# A helical minibinder against a mosquito CRAL/TRIO protein

A phenylalanine on one of the target's helices stands out in this site, surrounded by binder side chains and flanked by a proline- and tyrosine-bearing loop. The target is a CRAL/TRIO N-terminal domain-containing protein from Culicidae, and the binder was an 81-residue design built around two helices. All structures were computed, and every change in binding reflects a model's assessment of the interface, not a measurement.

Target sequence: MPNIRPLSAELAKKAADELFEKPERLDEDLAALRTWLSKCPHIKARTDDQFLMMFLRGSKHSLERAKEKLDMYYAIRTAAPELMRNRDPEEAKSTELIKLGSAIPLPNTVTPDGPRIILIRPGTYDPTKYTIQEVFRYNTMMADIMMKEDDNLIVAGQVMQ

Starting binder: GIENLTSKELYELYFKKIRKLVSEQAEVREEYIKAKEEDEDGEKEEEMEELIEEMRELFKKYWALYVAMVTFDNLLEILSQ

Predicted starting complex, target first:
């Protein structure tokens, strides 16, 4: 049995019905992803069950699609290091960007199995204080946190408002 | 056409667009900093305001691209610009 955070009853039903999640296949599919990652010697990949499960769920449990998403996840982090550097959440600009709230995940969904709603408030940034590069880093840091912690986002997706 | 691109190809176009926006804003920001340093008694105020609005328009383009990427909606239309 995988070492993962259990889904709510509503999200578990959605994962079964719409993502075709089958509990009896999870250990085998996770092992297949680990085996595939072991063939990527230049990547120090995370292999914990919770992390890999994000990719299985994001790919509707298609192993080939999950491998593509994992490949892209690491490719993004190596292809544009100038855009992805400085992911320290204690940096003063990150703190200011959090307080501005330009992209806010709402705490509630419309239904218990519904998507995460992200409220976008364009125009809150002072362009003399913040660069696009800094906002991009903040957005990718927040996206990483939400993907790890938000079951509604992973199972049901997200909607921008 | 662009609608036949793989996910990897779409992300590569996305990063290319992001890098272009970063570069364009950096150029406008340098002009803003120079205008601010050269400003005496408000002589550069109109130029600085125009440059601020130009940087703000680049932010709007960034946010449209970000929303398109995370929703996968309109991404092909935005990337084709």
């Amino acid at each position: 049995m995988p070492n993962i955070r259990p889904l709510s009853a509503e999200l578990a039903k959605k994962a079964a019905d719409e993502l075709f999640e089958k509990p009896e296949r999870l250990d085998e599919d996770l092992a297949a992803l680990r085996t595939w990652l072991s063939k990527c010697p230049h990547i120090k990949a995370r292999t914990d069950d919770q992390f890999l499960m994000m990719f299985l769920r994001g790919s509707k449990h298609s192993l080939e699609r999950a491998k593509e998403k994992l490949d892209m996840y690491y490719a993004i982090r190596t292809a544009a290091p100038e855009l992805m550097r400085n992911r320290d959440p204690e940096e003063a600009k990150s703190t200011e960007l959090i307080k501005l709230g330009s992209a806010i995940p709402l705490p509630n969904t419309v239904t218990p199995d519904g998507p995460r709603i992200i409220l976008i408030r364009p125009g809150t940034y002072d362009p003399t204080k913040y660069t696009i590069q800094e906002v991009f880093r903040y957005n990718t840091m927040m996206a990483d946190i939400m993907m790890k912690e938000d079951d509604n986002l992973i199972v049901a997706g997200q909607v921008m408002q | 056409g662009i609608e036949n691109l793989t996910s990897k190809e779409l992300y590569e176009l996305y990063f290319k667009k992001i890098r272009k926006l970063v570069s364009e804003q950096a150029e406008v920001r340098e002009e803003y900093i120079k205008a601010k340093e050269e400003d005496e008694d408000g002589e550069k105020e109109e130029e600085m305001e125009e440059l601020i609005e130009e940087m703000r328009e680049l932010f709007k383009k960034y946010w449209a691209l970000y929303v398109a990427m995370v929703t996968f909606d309109n991404l092909l239309e935005i990337l084709s610009q």

Each mutant was made from the running best and compared with it. All mutations were in the binder.

## 1. Phe15Leu/Ile18Glu/Arg19Ile

In helix 1, Phe15 lay against target Ile76, Ala80 and Phe136, while Ile18 also touched Phe136. Arg19 formed a salt bridge with target Glu82 and a hydrogen bond to the Ala79 backbone. The mutant suffered a large predicted loss and could not be placed reliably. Shrinking an aromatic, putting charge beside Phe136 and removing the salt bridge could each have contributed.

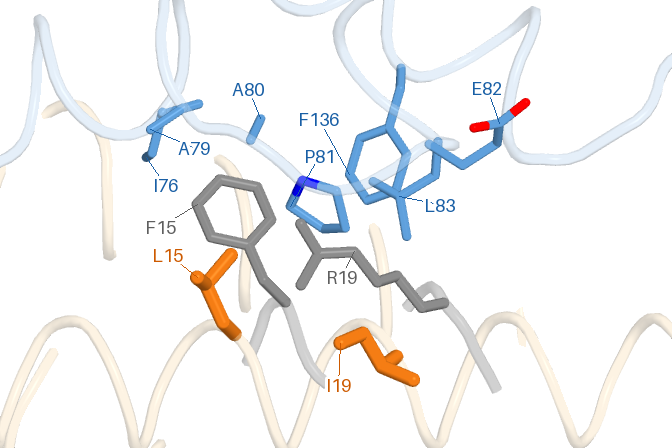
Phe15Leu and Arg19Ile near target Ile76, Glu82 and Phe136, with old side chains gray, new ones orange and target residues blue. Each close-up shows one of several predicted models, with close polar atoms joined by dashes; the description keeps to bonds found in a majority of the models.

## 2. Leu79Glu

Leu79, in the binder's C-terminal tail, had no lasting contact with the target. The mutation was predicted to improve binding and became the running best. Glu79 also stayed clear, but binder Tyr66 and Met69 now met target Phe136, while binder Tyr14 left it. Glutamate may suit an exposed tail better, though any effect on the interface was indirect.

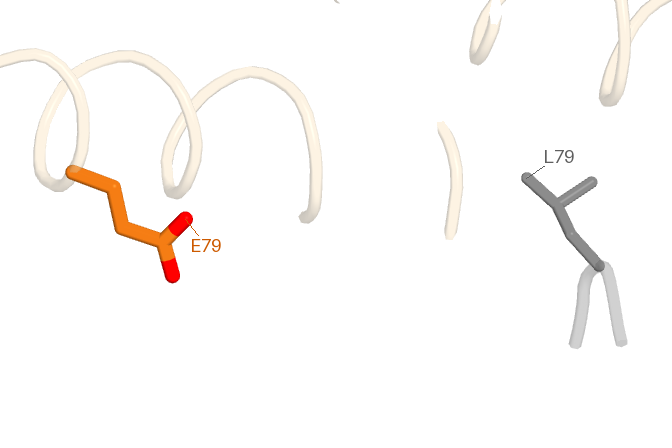
Leu79Glu, with no target residue close enough to draw.

## 3. Ser7Lys/Tyr62Arg/Glu77Ser

Tyr62, in helix 2, covered target Ile132, Val135 and Phe136 and hydrogen-bonded to Asn139. Ser7 and Glu77 only brushed the target. This mutant underperformed badly in silico, leaving no trustworthy complex. A charged arginine on that hydrophobic patch was the likeliest cause, although it was not tested alone.

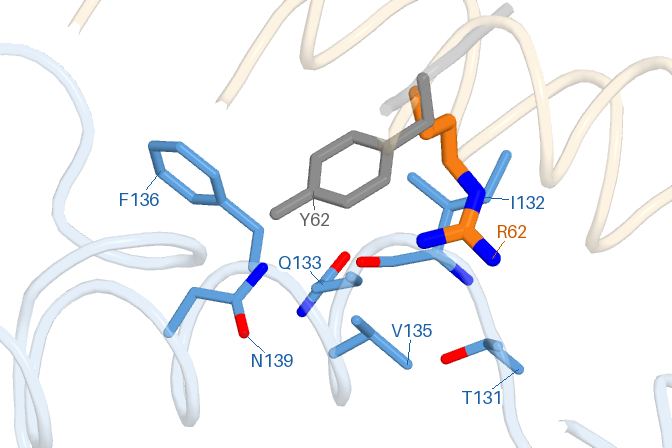
Tyr62Arg, laid onto the earlier pose, near target Ile132, Val135, Phe136 and Asn139.

## 4. Leu76Val

The tail residue Leu76 had no stable partner on the target. Predicted binding was essentially unchanged. Valine found no partner either, which probably explains why the shorter side chain mattered little.

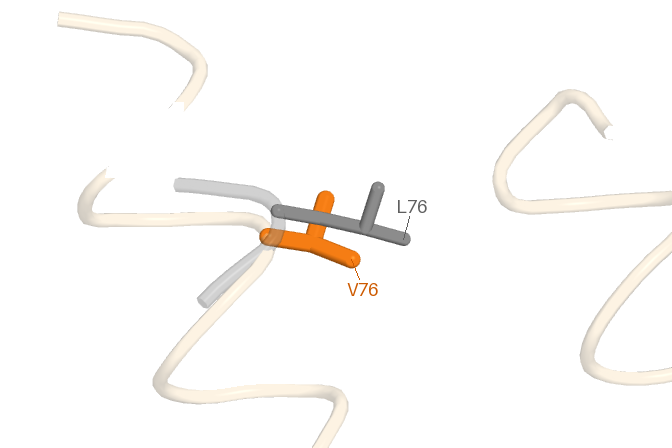
Leu76Val, with no target residue within drawing range.

## 5. Ile18Val/Arg19Gln/Leu58Asp

Ile18 touched target Leu83 and Phe136, Arg19 engaged Ala79, Ala80 and Glu82, and Leu58 grazed Ile132. The modelled interface deteriorated. Val18 kept Phe136 but lost Leu83, Gln19 merely skimmed Ala80, and Asp58 remained marginal. Losing the salt bridge and backbone hydrogen bond plausibly hurt, and a new contact between binder Glu12 and target Met72 did not make up the difference.

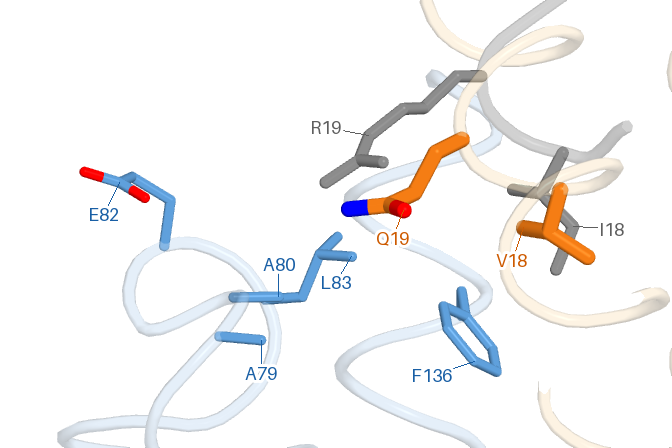
Arg19Gln and Ile18Val beside target Ala80, Glu82, Leu83 and Phe136.

## 6. Ile18Thr/Arg29Tyr/Tyr32Phe

Ile18 rested on target Leu83 and Phe136. Further along helix 1, Arg29 hydrogen-bonded to the backbone of target Pro127 and Thr128, and Tyr32 leaned on Thr128. A large predicted loss followed, and the binder docked differently. Thr18 scarcely reached Leu83, Tyr29 met Tyr125, Pro127 and the Tyr130 backbone, and Phe32 moved to Pro127. Weakening contacts at two separate patches may have unsettled the original arrangement.

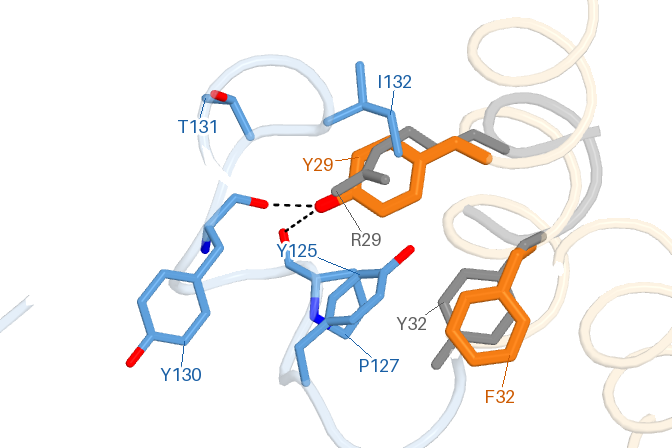
Arg29Tyr and Tyr32Phe near target Tyr125, Pro127 and Tyr130, with the old binder laid onto the new pose.

## 7. Phe59His/Asn74Phe

Phe59, in helix 2, nestled among target Tyr125, Pro127, Tyr130, Thr131, Ile132 and Val135, whereas Asn74 had no persistent contact. The pair outperformed in silico and was carried forward. His59 kept most of that packing and added hydrogen bonds to Tyr125 and the Tyr130 backbone. Binder Gln25 also bonded to that backbone, while Arg29 lost its bonds to the loop. Phe74 made no lasting contact, so a polar ring suiting a partly polar pocket was the more plausible, though unproven, explanation.

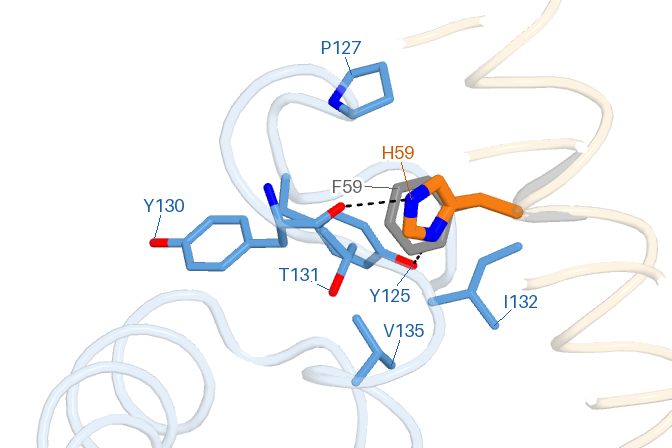
Phe59His among target Tyr125, Pro127, Tyr130 and Ile132.

## 8. His59Tyr/Leu76Glu

His59 hydrogen-bonded to target Tyr125 and the Tyr130 backbone, and the backbone of Leu76 now bonded to target Lys69. These mutations were predicted to impair binding. Tyr59 bonded to the Tyr130 and Thr131 backbones but lost Tyr125, and Glu76 came away from the target. Binder Arg29 regained its loop bonds, while Gln25 lost its bond to Tyr130. Tyrosine may have been too long for the pocket, but the tail could share responsibility.

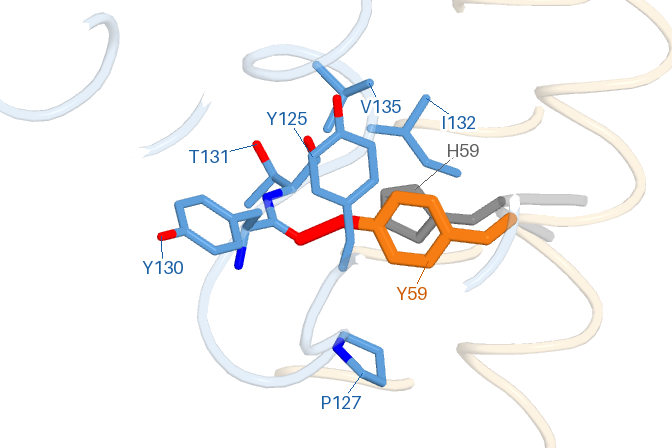
His59Tyr beside target Tyr125, Tyr130 and Thr131.

## 9. Tyr66Leu/Glu77Phe

Tyr66 sat against target Phe136 and Asn139, and Glu77 formed a salt bridge with target Arg65. The modelled interface held level. Leu66 retained only Asn139, while Phe77 exchanged the salt bridge for contact with target Phe55, Tyr73 and Met147. The changes may have offset each other, or neither mattered much.

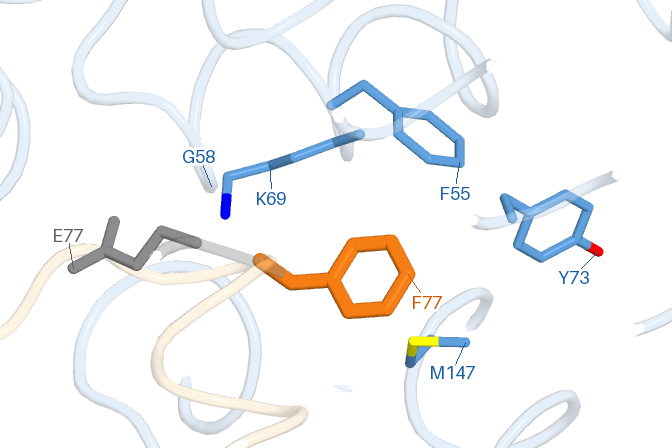
Glu77Phe near target Phe55, Tyr73 and Met147, with the old binder laid onto the new pose.

## 10. Leu21Asp/Glu77Val

Leu21 lay at the fringe of target Ile132, and Glu77 paired with target Arg65. There was no appreciable predicted gain or loss. Asp21 stayed peripheral, and Val77 only grazed target Lys69 and Met147. The tail's salt bridge again appeared dispensable.

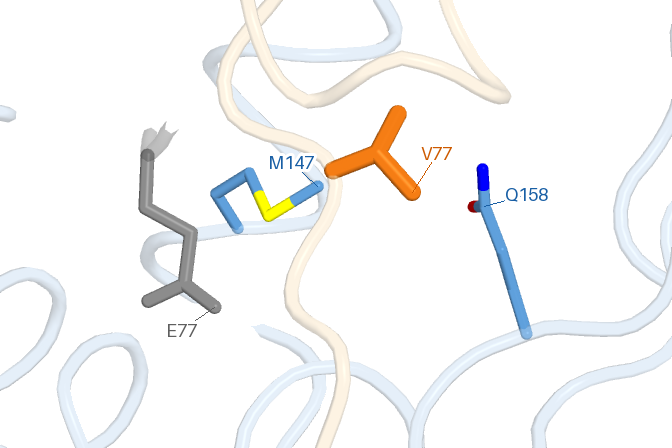
Glu77Val near target Met147 and Gln158, with the old binder laid onto the new pose.

## 11. Gln25Thr/His59Leu/Trp63Ile

Gln25 hydrogen-bonded to the backbone of target Tyr130 and Ile132. His59 and Trp63 both bonded to target Tyr125, with Trp63 filling a pocket lined by Ala103, Ile120, Pro122, Val135 and Asn139. Predicted binding fell sharply, and no dependable docking emerged. The replacements probably left the pocket underfilled and the loop's polar groups without partners.

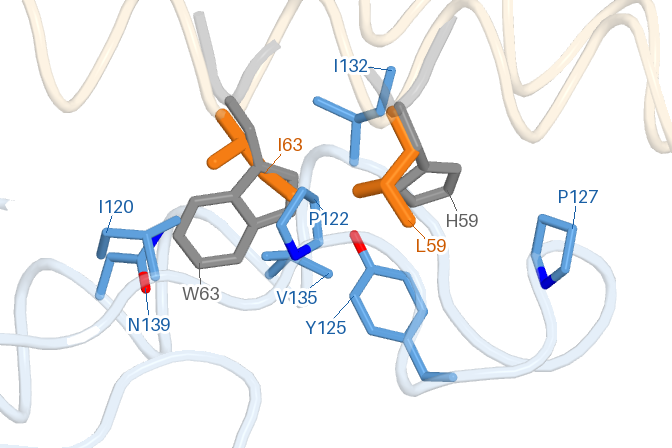
Trp63Ile and His59Leu, laid onto the earlier pose, near target Ile120, Tyr125 and Val135.

## 12. Asn4Gly

Asn4, in the binder's N-terminal loop, did not engage the target. The mutant performed comparably in silico. Gly4 was likewise uninvolved, and new contacts from binder Met55 to target Pro127 and from binder Val67 to target Met160 brought no evident benefit.

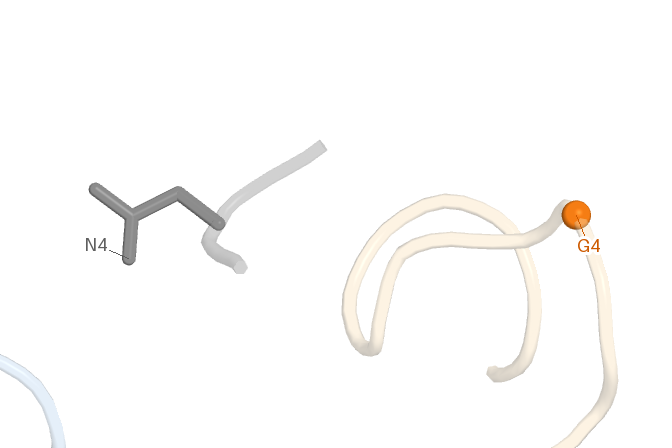
Asn4Gly, with no target residue near enough to show.

## 13. Arg29Ala

In the running best, Arg29 only skimmed target Thr128 and Thr131. Its replacement caused the modelled interface to deteriorate severely, and the binder adopted another orientation. Ala29 made no stable contact. The arginine's light contacts did not explain so large an effect, though its earlier backbone bonds suggest it may have helped position the binder.

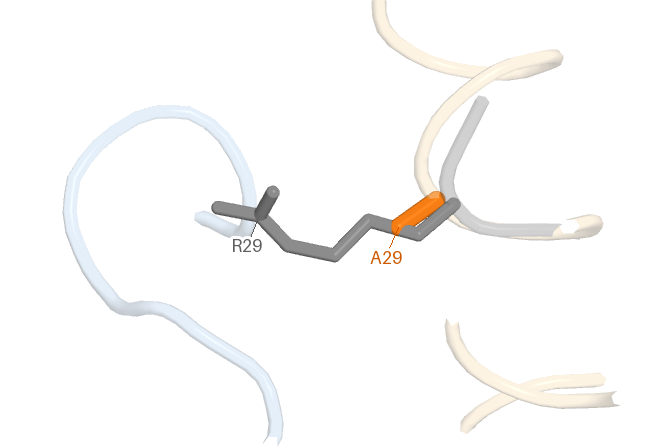
Arg29Ala, with the old binder laid onto the new pose and no target residue in range.

## 14. Val22Ile/Thr71Ser/Glu77Asn

Val22, in helix 1, touched target Ile132 and Gln133. Thr71 had no regular partner, and Glu77 paired with target Arg65. The combination gave a predicted gain and became the running best. Ile22 kept the same partners, Ser71 stayed clear, Asn77 brushed target Gly58 and Lys69, and binder Val67 met target Met160. Isoleucine's extra carbon may have filled the space better, but no mutation was isolated.

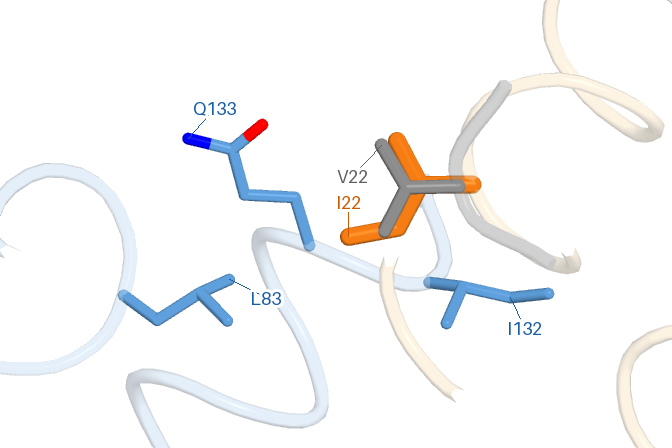
Val22Ile beside target Leu83, Ile132 and Gln133.

## 15. Tyr66Gln/Met69Tyr/Ile78Arg

Tyr66 and Met69 both touched target Phe136, and Tyr66 also hydrogen-bonded to the Asn139 backbone. Ile78 had no settled contact. The mutant underperformed in silico. Gln66 hardly reached Phe136 and Tyr69 left it, although binder Tyr14 returned there. Arg78 gained a salt bridge with target Glu18 and a bond to the Val155 backbone. These tail contacts apparently could not compensate for disturbed packing around Phe136.

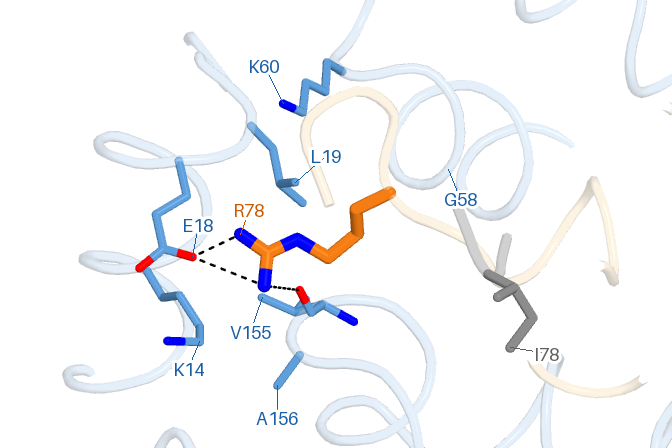
Ile78Arg near target Glu18 and Val155, with the old binder laid onto the new pose.

## 16. Gln25Glu/Leu76Val/Ile78Arg

Gln25 bonded to the backbone of target Pro127, Tyr130 and Ile132. Leu76 touched target Phe55 and Lys69, while Ile78 was unengaged. Predicted binding stayed about the same, so the mutant was not kept. Glu25 retained only the Ile132 bond, as expected of a side chain that accepts hydrogen bonds but cannot donate them. Binder Arg29 took over the Pro127 and Tyr130 bonds, perhaps compensating. Val76 made only glancing contacts, and Arg78 none that lasted.

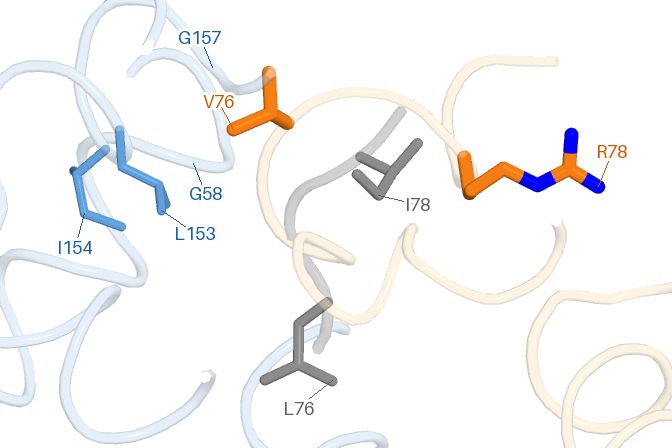
Leu76Val and Ile78Arg near target Gly58, Leu153 and Ile154, with the old binder laid onto the new pose.

## What the predictions favored

The best design was mutant 14, carrying Val22Ile/Phe59His/Thr71Ser/Asn74Phe/Glu77Asn/Leu79Glu. Its interface was modelled with confidence, and it far outperformed the starting binder in silico.

Final binder: GIENLTSKELYELYFKKIRKLISEQAEVREEYIKAKEEDEDGEKEEEMEELIEEMRELHKKYWALYVAMVSFDFLLNIESQ

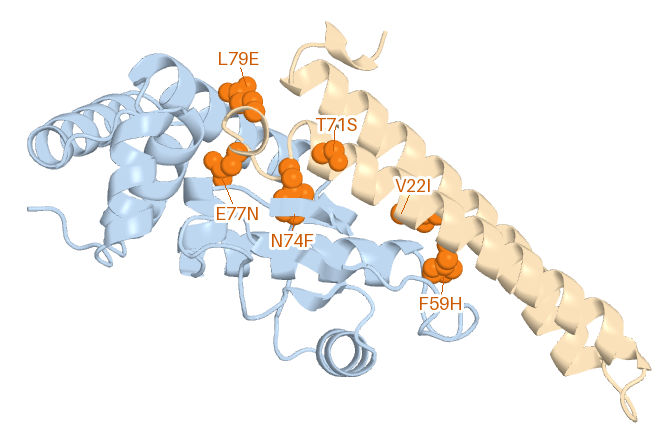
The final complex, with the target pale blue, the binder pale orange and side chains that differ from the start as orange spheres.

The predictions favored hydrophobic cover around target Phe136, supplied by binder Phe15, Ile18, Tyr62, Tyr66 and Met69, with Ile22 against target Ile132 and Trp63 filling the pocket beside target Ile120. They also favored polar partners for the target's Tyr125–Thr131 loop, namely a compact hydrogen-bonding ring at binder position 59 and a long polar side chain at 25. Binder Arg19 supplied a positive charge for target Glu82. Most of these preferences were inferred from combined mutations.

Binder positions 4 and 77 tolerated change, as did valine at 76, although in the final model Phe74, Leu75 and Leu76 lay against target Ala143, Met147 and Phe55, respectively. The predictions argued against charge at binder positions 18 and 62, shrinking Phe15 or Trp63, removing Arg19, and trimming Arg29, however slight its contacts looked.